# Replacements in a minibinder against a cyanobacterial NTF2 family protein

The surface that the binder covers combines a helix, nearby strands and their connecting loops, with aromatic side chains set among polar ones. It belongs to a nuclear transport factor 2 (NTF2) family protein from Cyanophyceae. Every verdict on binding here comes from a prediction, and the structures too are computed rather than measured.

Target sequence: MPSVSEQQIIDVEERLRLAMLSSDVEALDELISADVIFTSHLGQVVSKQDDLAFHRAGVFKFQTIKPSERKIKFIEGLAIVSVRVQLTGIFGESPFTDDLRYTRIWCRRSSGTWQIVAGHSSAVQEKSFF

Starting minibinder, 76 residues: EKEKEKKELKEFAEKLRKKYGAEEVFVIDEDGNILFSLANSNPSDVPPPHKLMFFRLFHRELNGRKFIFVFRAKAQ

A model of the two together, with the target as the first chain:
Amino acid sequence: MPSVSEQQIIDVEERLRLAMLSSDVEALDELISADVIFTSHLGQVVSKQDDLAFHRAGVFKFQTIKPSERKIKFIEGLAIVSVRVQLTGIFGESPFTDDLRYTRIWCRRSSGTWQIVAGHSSAVQEKSFF
Amino acid sequence: EKEKEKKELKEFAEKLRKKYGAEEVFVIDEDGNILFSLANSNPSDVPPPHKLMFFRLFHRELNGRKFIFVFRAKAQ
Repeated sequence: MPSVSEQQIIDVEERLRLAMLSSDVEALDELISADVIFTSHLGQVVSKQDDLAFHRAGVFKFQTIKPSERKIKFIEGLAIVSVRVQLTGIFGESPFTDDLRYTRIWCRRSSGTWQIVAGHSSAVQEKSFF
Repeated sequence: EKEKEKKELKEFAEKLRKKYGAEEVFVIDEDGNILFSLANSNPSDVPPPHKLMFFRLFHRELNGRKFIFVFRAKAQ
């Protein structure tokens, strides 16, 4: 197998972040496997088509996406990413803020490109508060 | 025919809006077109739009077509 590096995953994670920020449906379509299994923090399974439809419709727009606390583990052709993501955006005309932790599994394709094949998000309770 | 479909979609969107206390429910087709939205006309029934509010998604299939209902509401 060609060598795999942490930088490759950092790069596709950044490409994903930028695509979400701009609702770049073409980039999202390239980054997400057609048979992806994604489970939301409410236990809902979200298909690739659902995700693309949301971005295409424009019902929401992210304003900031701030990753932190990222861990990457490689297992033969896969990269497992765990990352905290703090989000702000607009839904309809209403602002929102989310603090989520994602686990994403990236699969290296024979072309050398990476696609998301599975993921799950959980809500993070922010601890410090006054 | 199309009027019956729209009526069913509106009824389901209204049930979701009321059940979850959503400020607004968007109804989207599979191609990403917004068909309509229903907003809560009584602001006192709508919780503030931040903290502990998350995206919720529901599907409905009518006449072989899939429709997506999306809104923000409390997790539980």

At the outset, the binder's strands lay Phe26, Ile28, Phe55 and Val70 against a nonpolar patch formed by the target's Phe54, Val59, Phe60 and Phe91. Binder Lys66 and Arg72 form salt bridges with target Asp50 and Asp98, respectively. All replacements are in the binder, and each mutant is made from and compared with the current lead, initially this design.

## I34F

I34F is predicted to improve binding and becomes the current lead. On the binder's second strand, isoleucine touches target Ala57 and Val59, whereas phenylalanine keeps only Val59. An aromatic ring suits a nonpolar neighbour, but the contacts alone do not explain the gain.

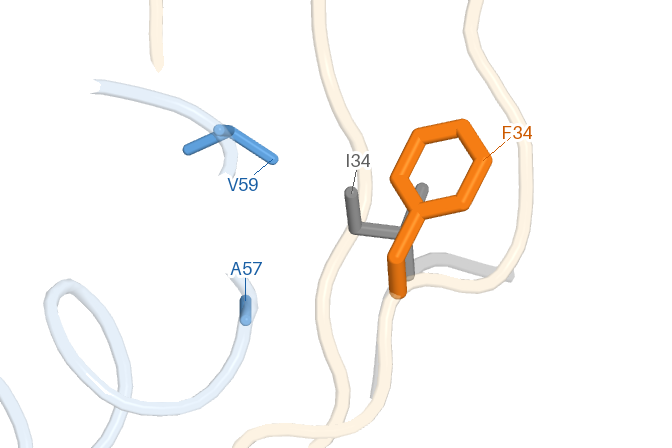
I34F beside target Ala57 and Val59, with the old side chain gray, the new one orange and target residues blue. Only one of the repeated predictions is pictured each time, with dashes for its possible hydrogen bonds; a bond that most other predictions lack is treated as absent in the text.

## F54V/R72M

Predicted affinity is lower for F54V/R72M, which is set aside. The smaller valine in the binder's loop no longer reaches target Ala123. On the fourth strand, methionine still meets target Phe91 and Phe96 but cannot form arginine's salt bridge with Asp98. Either loss could contribute.

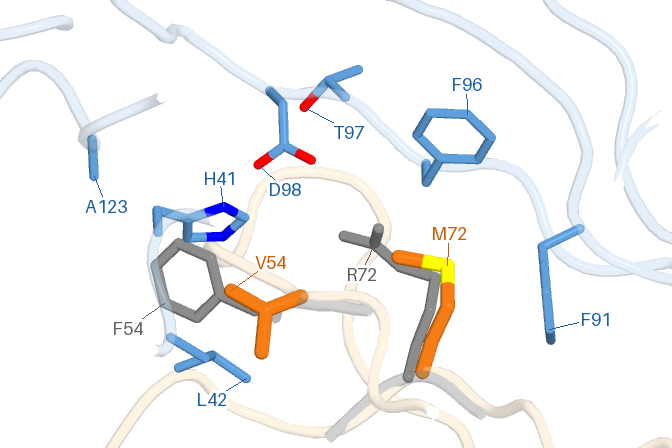
R72M and F54V with target His41, Leu42, Phe91, Phe96, Asp98 and Ala123.

## E30D

E30D leaves the modelled interaction about unchanged, and the lead keeps glutamate. This loop residue only grazes target Ala53, and aspartate adds a faint contact with Gln49. Shortening so loosely engaged an acid seems to matter little.

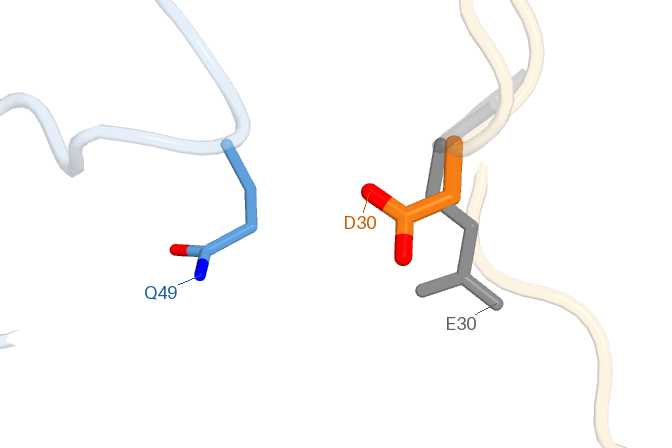
E30D beside target Gln49.

## K4E/L57F

The modelled interaction gets stronger with K4E/L57F, and both replacements are carried forward. Position 4, in the binder's helix, has no lasting target contact. On the third strand, Phe57 retains leucine's main-chain hydrogen bond to target Gln44 and its contact with target Phe54, but leaves Asp50. Pairing two aromatic rings may help, although neither replacement is tested alone.

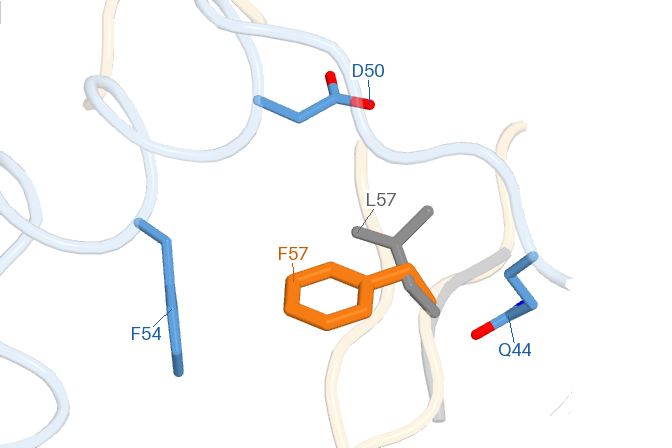
L57F with target Gln44, Asp50 and Phe54.

## I28A

I28A is predicted to impair binding severely and is discarded. Isoleucine on the first strand rests against target Phe54 and Ala57, while alanine reaches only Phe54. Binder Phe34 and Phe55 also lose contacts, suggesting that isoleucine's bulk both fills space against the target helix and supports the surrounding side chains.

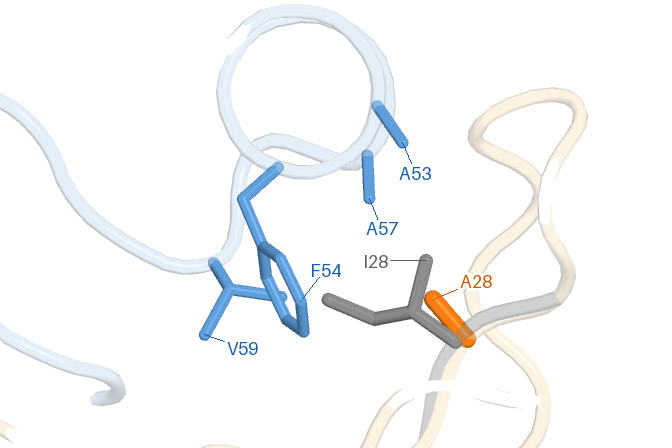
I28A with target Ala53, Phe54, Ala57 and Val59.

## F34K/K51S/F54M/V70I

F34K/K51S/F54M/V70I is predicted to be harmless but no improvement, so the lead stands. Lys34 gives up target Val59, which Ile70 gains, and Ser51 merely brushes Thr97. Met54 exchanges target His41, Leu100 and Ala123 for Leu42. Nearby, binder Met53 gains main-chain hydrogen bonds to target His41 and Asp98, so gains and losses may cancel.

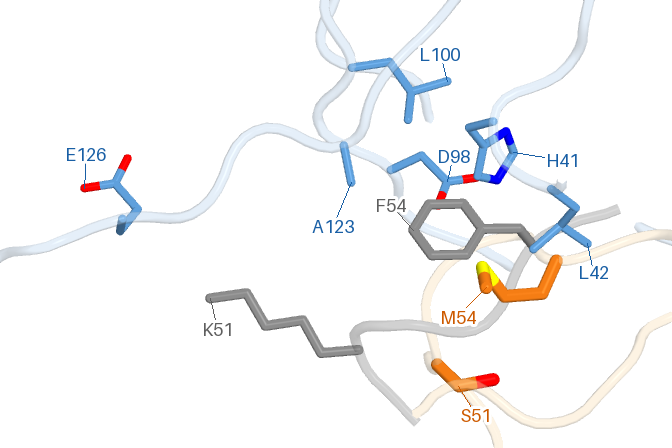
F54M and K51S with target His41, Leu42, Asp98, Leu100 and Ala123.

## K6R/L52P/M53L/R72N

Predicted affinity is higher for K6R/L52P/M53L/R72N, making it the current lead. Arg6 stays clear of the target and Pro52 only skims it. Where Met53 is scarcely engaged, Leu53 lies against target Phe91 and Phe96 and hydrogen-bonds through its backbone to His41 and Asp98. Asn72 keeps Phe91 but gives up Phe96 and the salt bridge.

Binder Lys51 also gains a backbone hydrogen bond with target Thr97, and Glu30 bonds to Gln49. A better-seated loop, perhaps stiffened by proline, may outweigh the lost charge pair, but no single replacement can be credited.

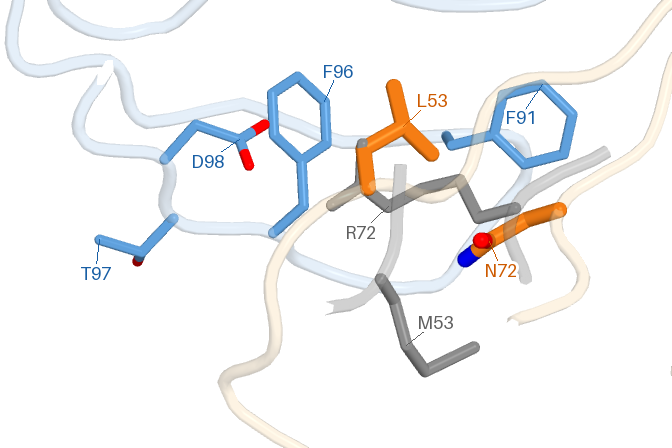
R72N and M53L with target Phe91, Phe96, Thr97 and Asp98.

## H50P/N72I

With H50P/N72I the modelled interaction gets much weaker, and neither is kept. Pro50 loses histidine's faint contact with target Pro95, while Ile72 meets Phe91 as asparagine does. Binder Lys51 loses its bond to target Thr97 and Leu53 leaves Phe91, which suggests a displaced loop.

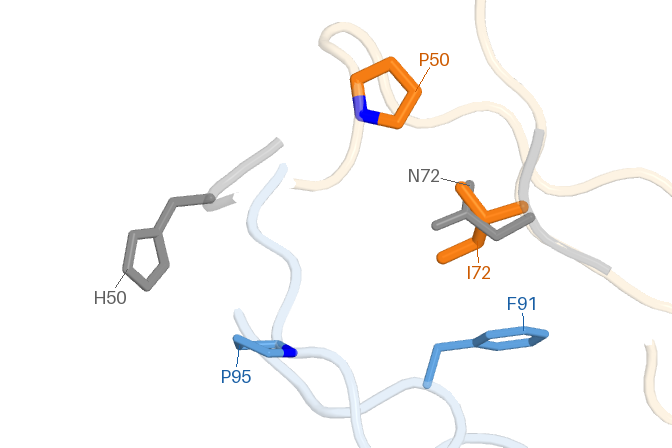
N72I and H50P with target Phe91 and Pro95.

## F26L/F34A/P49L/F71Y

F26L/F34A/P49L/F71Y is predicted to be very harmful and is dropped. Leu26 keeps target Phe91 and Gly92 but loses Val59. The other three positions are marginal to the interface before and after. Thinner nonpolar cover may contribute, as may changes within the binder's own fold.

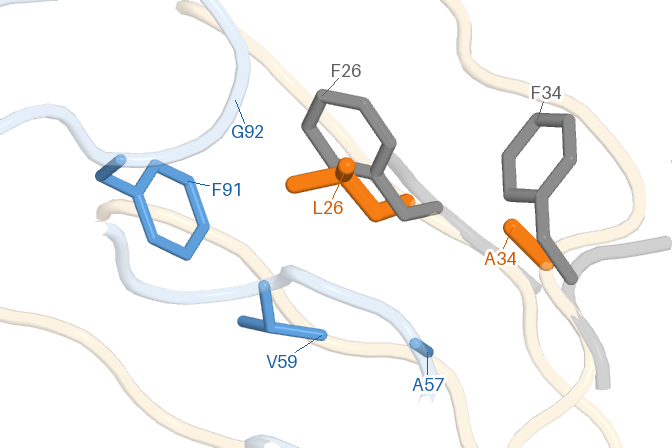
F26L and F34A with target Ala57, Val59, Phe91 and Gly92.

## H50P

Alone, H50P makes little difference to predicted affinity and is not adopted. Proline settles against target Pro95, Phe96 and Thr97, where histidine only brushes Pro95. Extra contact at this loop position brings no evident benefit.

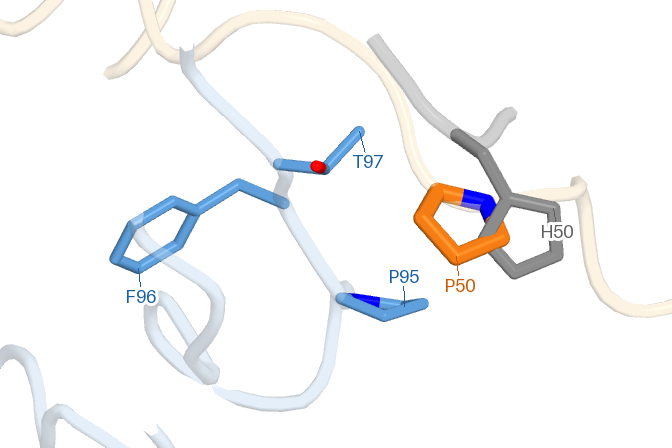
H50P with target Pro95, Phe96 and Thr97.

## N72I

N72I by itself is predicted to impair binding, so asparagine stays. Both side chains touch target Phe91, but with isoleucine, binder Lys51 loses its bond to Thr97 and Leu53 loses both Phe91 and its bond to Asp98. Although a nonpolar residue looks suited to an aromatic neighbour, this branched one appears to disturb the loop in its present sequence.

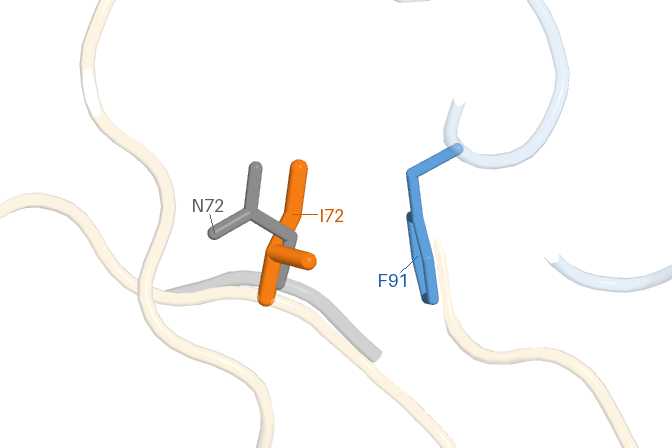
N72I beside target Phe91.

## D31F/F34M/F55I/F71M

Predicted binding holds roughly steady for D31F/F34M/F55I/F71M, and the lead is unchanged. Positions 31, 34 and 71 remain at the fringe of the interface. Ile55 keeps target Phe60 but loses Phe54 and Phe91. New contacts from binder Glu23 to target Ser94, and from binder His50 to Pro95 and Thr97, may compensate.

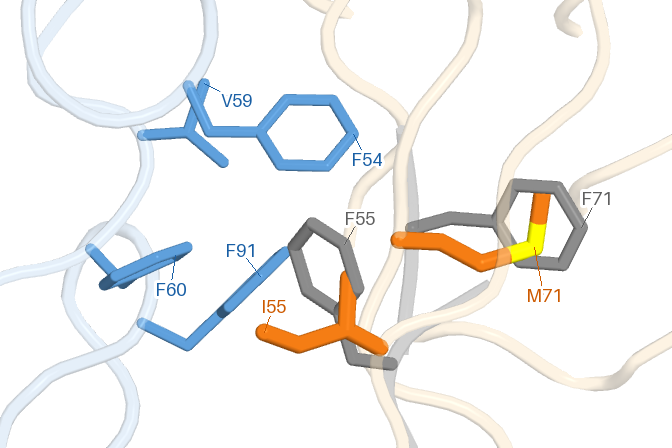
F55I and F71M with target Phe54, Val59, Phe60 and Phe91.

## R56L/N72I

Predicted affinity is far lower for R56L/N72I, which is rejected. Leu56, on the third strand, keeps arginine's contact with target Leu42 and adds Gln44, while Ile72 stays on Phe91. The hydrogen bonds from binder Glu30 to target Gln49 and from Lys51 to Thr97 disappear. The drop exceeds that of N72I alone, hinting that arginine is useful at position 56.

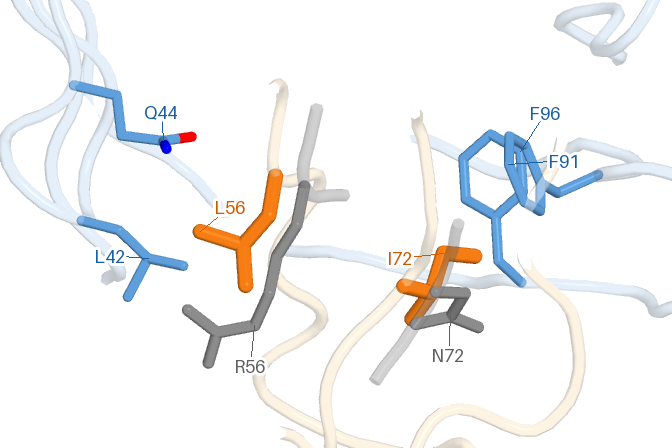
R56L and N72I with target Leu42, Gln44, Phe91 and Phe96.

## F71V

F71V makes the modelled interaction much weaker and is not retained. Phenylalanine on the fourth strand only grazes target Phe91, and valine makes no stable contact. Yet binder Ile28, Glu30 and Phe57 each lose an interaction, so the large side chain probably supports the binder's sheet and acts on the interface indirectly.

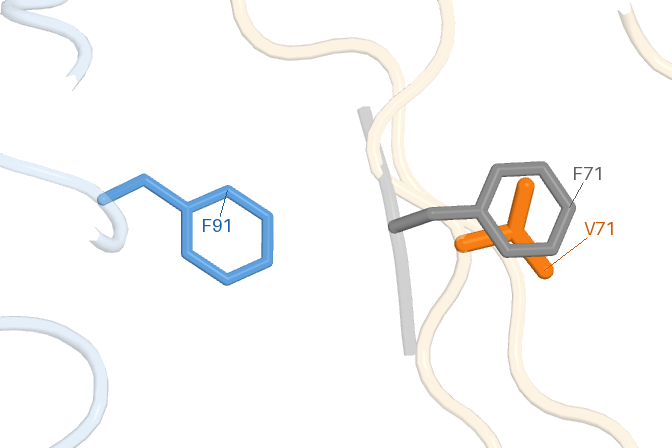
F71V near target Phe91.

## F54K/N72I

F54K/N72I is predicted to be about neutral, leaving the lead in place. Lys54 touches target Leu42 as phenylalanine does, and Ile72 now reaches Phe96 as well as Phe91. Binder Lys51 keeps its bond to target Thr97 and adds one to Pro95. Lysine seems to offset the cost of N72I, perhaps by letting the loop settle differently.

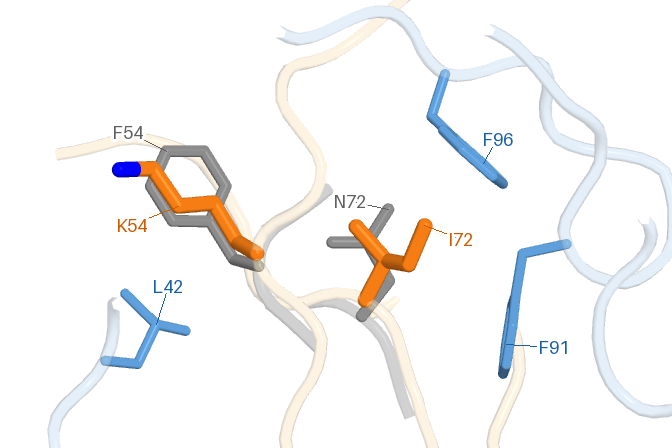
N72I and F54K with target Leu42, Phe91 and Phe96.

## E30N/L53R

E30N/L53R is predicted to be harmful and goes no further. Asn30 lacks glutamate's hydrogen bonds to target Gln49. Arg53 keeps the backbone bond to target His41 but loses the one to Asp98, along with leucine's contacts with Phe91 and Phe96. A charged group plausibly fits poorly among these rings, though either replacement could be responsible.

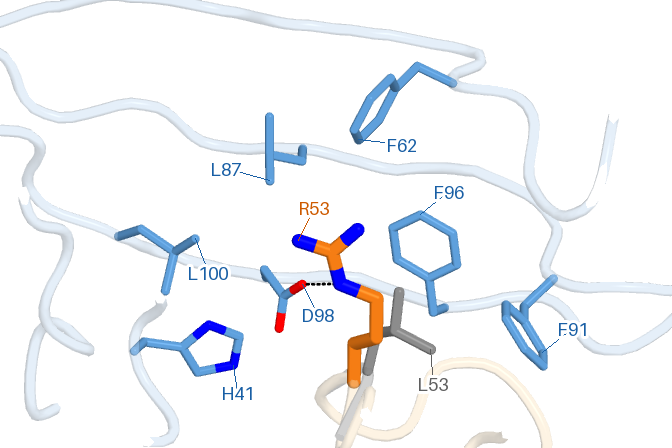
L53R with target His41, Phe91, Phe96 and Asp98.

## F26L/I28V

The modelled interaction weakens with F26L/I28V, so both original residues remain. Leu26 preserves the contacts with target Val59, Phe91 and Gly92, but Val28 keeps only Ala57, losing Ala53 and Phe54. Together with I28A, this suggests that position 28 needs isoleucine's reach, although F26L may share the cost.

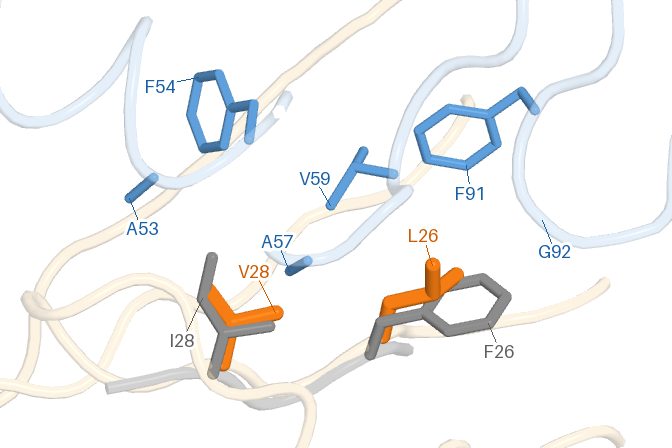
F26L and I28V with target Ala53, Phe54, Ala57, Val59, Phe91 and Gly92.

## F26Y/P48D/P52K/F57K

F26Y/P48D/P52K/F57K sharply lowers predicted affinity and is abandoned. Tyr26 keeps phenylalanine's partners, Asp48 loses a faint contact with target Pro95, and Lys52 leans on Thr97. Lys57 gains a salt bridge with target Asp51 and still touches Phe54, but loses Val46 and Gln44, including the main-chain bond. The charge pair may be a poor exchange, and removing two prolines could loosen the loop.

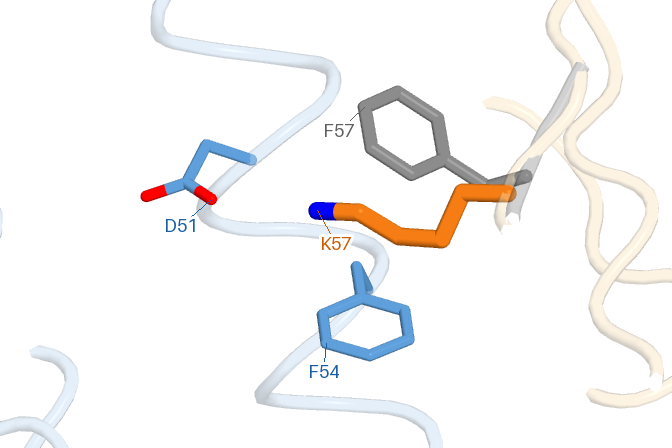
F57K with target Asp51 and Phe54, the old binder laid onto the new pose.

## F26M/E30T/F55L/R56A

F26M/E30T/F55L/R56A is predicted to impair binding greatly and is not taken up. Met26 keeps the same partners, Thr30 retains a hydrogen bond to target Gln49, and Ala56 still touches Leu42. Leu55 loses target Phe54, and binder Leu53 loses Phe91 and its bond to Asp98. Several smaller side chains may together leave the interface underfilled.

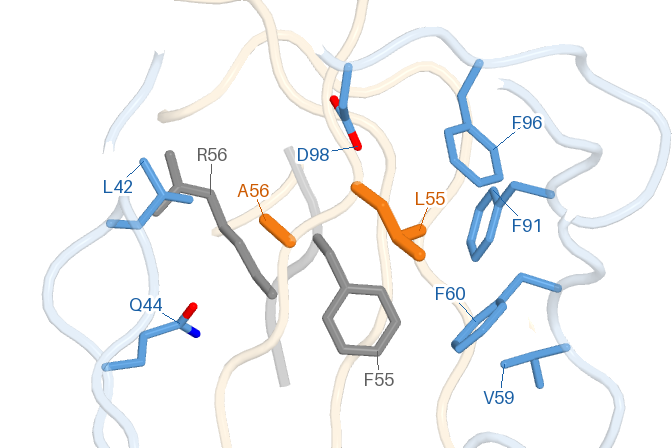
F55L and R56A with target Leu42, Gln44, Val59, Phe60, Phe91, Phe96 and Asp98.

## The resulting design

The best design overall carries K4E/K6R/I34F/L52P/M53L/L57F/R72N. Its predicted affinity is far higher than that of the starting design, and its interface is modelled with confidence.

Final sequence: EKEEERKELKEFAEKLRKKYGAEEVFVIDEDGNFLFSLANSNPSDVPPPHKPLFFRFFHRELNGRKFIFVFNAKAQ

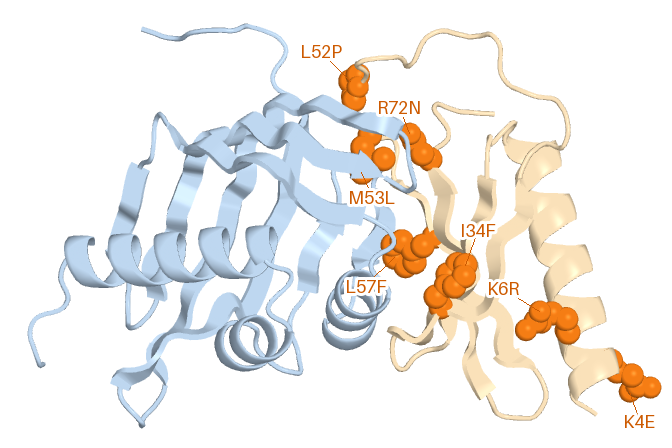
The final complex, with the target pale blue, the binder pale orange and side chains that differ from the start as orange spheres.

## What this target wants from a binder

The predictions favor substantial nonpolar side chains over the target's hydrophobic patch. Binder Ile28, against target Ala53, Phe54 and Ala57, has the clearest support. Phe26 covers target Val59, Phe91 and Gly92, Phe57 covers Val46 and Phe54, and Leu53 meets Phe91 and Phe96, though the evidence for these comes from combined replacements. Binder Phe55 and Val70 complete the cover, and each accepts isoleucine in one combination.

Around this patch, the favored design forms backbone hydrogen bonds from binder Gly32 to target Ala57, Lys51 to Thr97, Leu53 to His41 and Asp98, and Phe57 to Gln44. Binder Glu30 and His59 add hydrogen bonds to target Gln49 and Asp50. Asparagine suits binder position 72, so a salt bridge there appears dispensable, and positions 34, 50 and 54 tolerate varied side chains in some settings.

The predictions argue against shrinking binder Ile28, cutting the supporting Phe71 down to valine, or introducing Ile72 without a compensating loop change. Less certainly, they disfavor replacing binder Phe26 or Arg56 and placing charges at positions 53 and 57.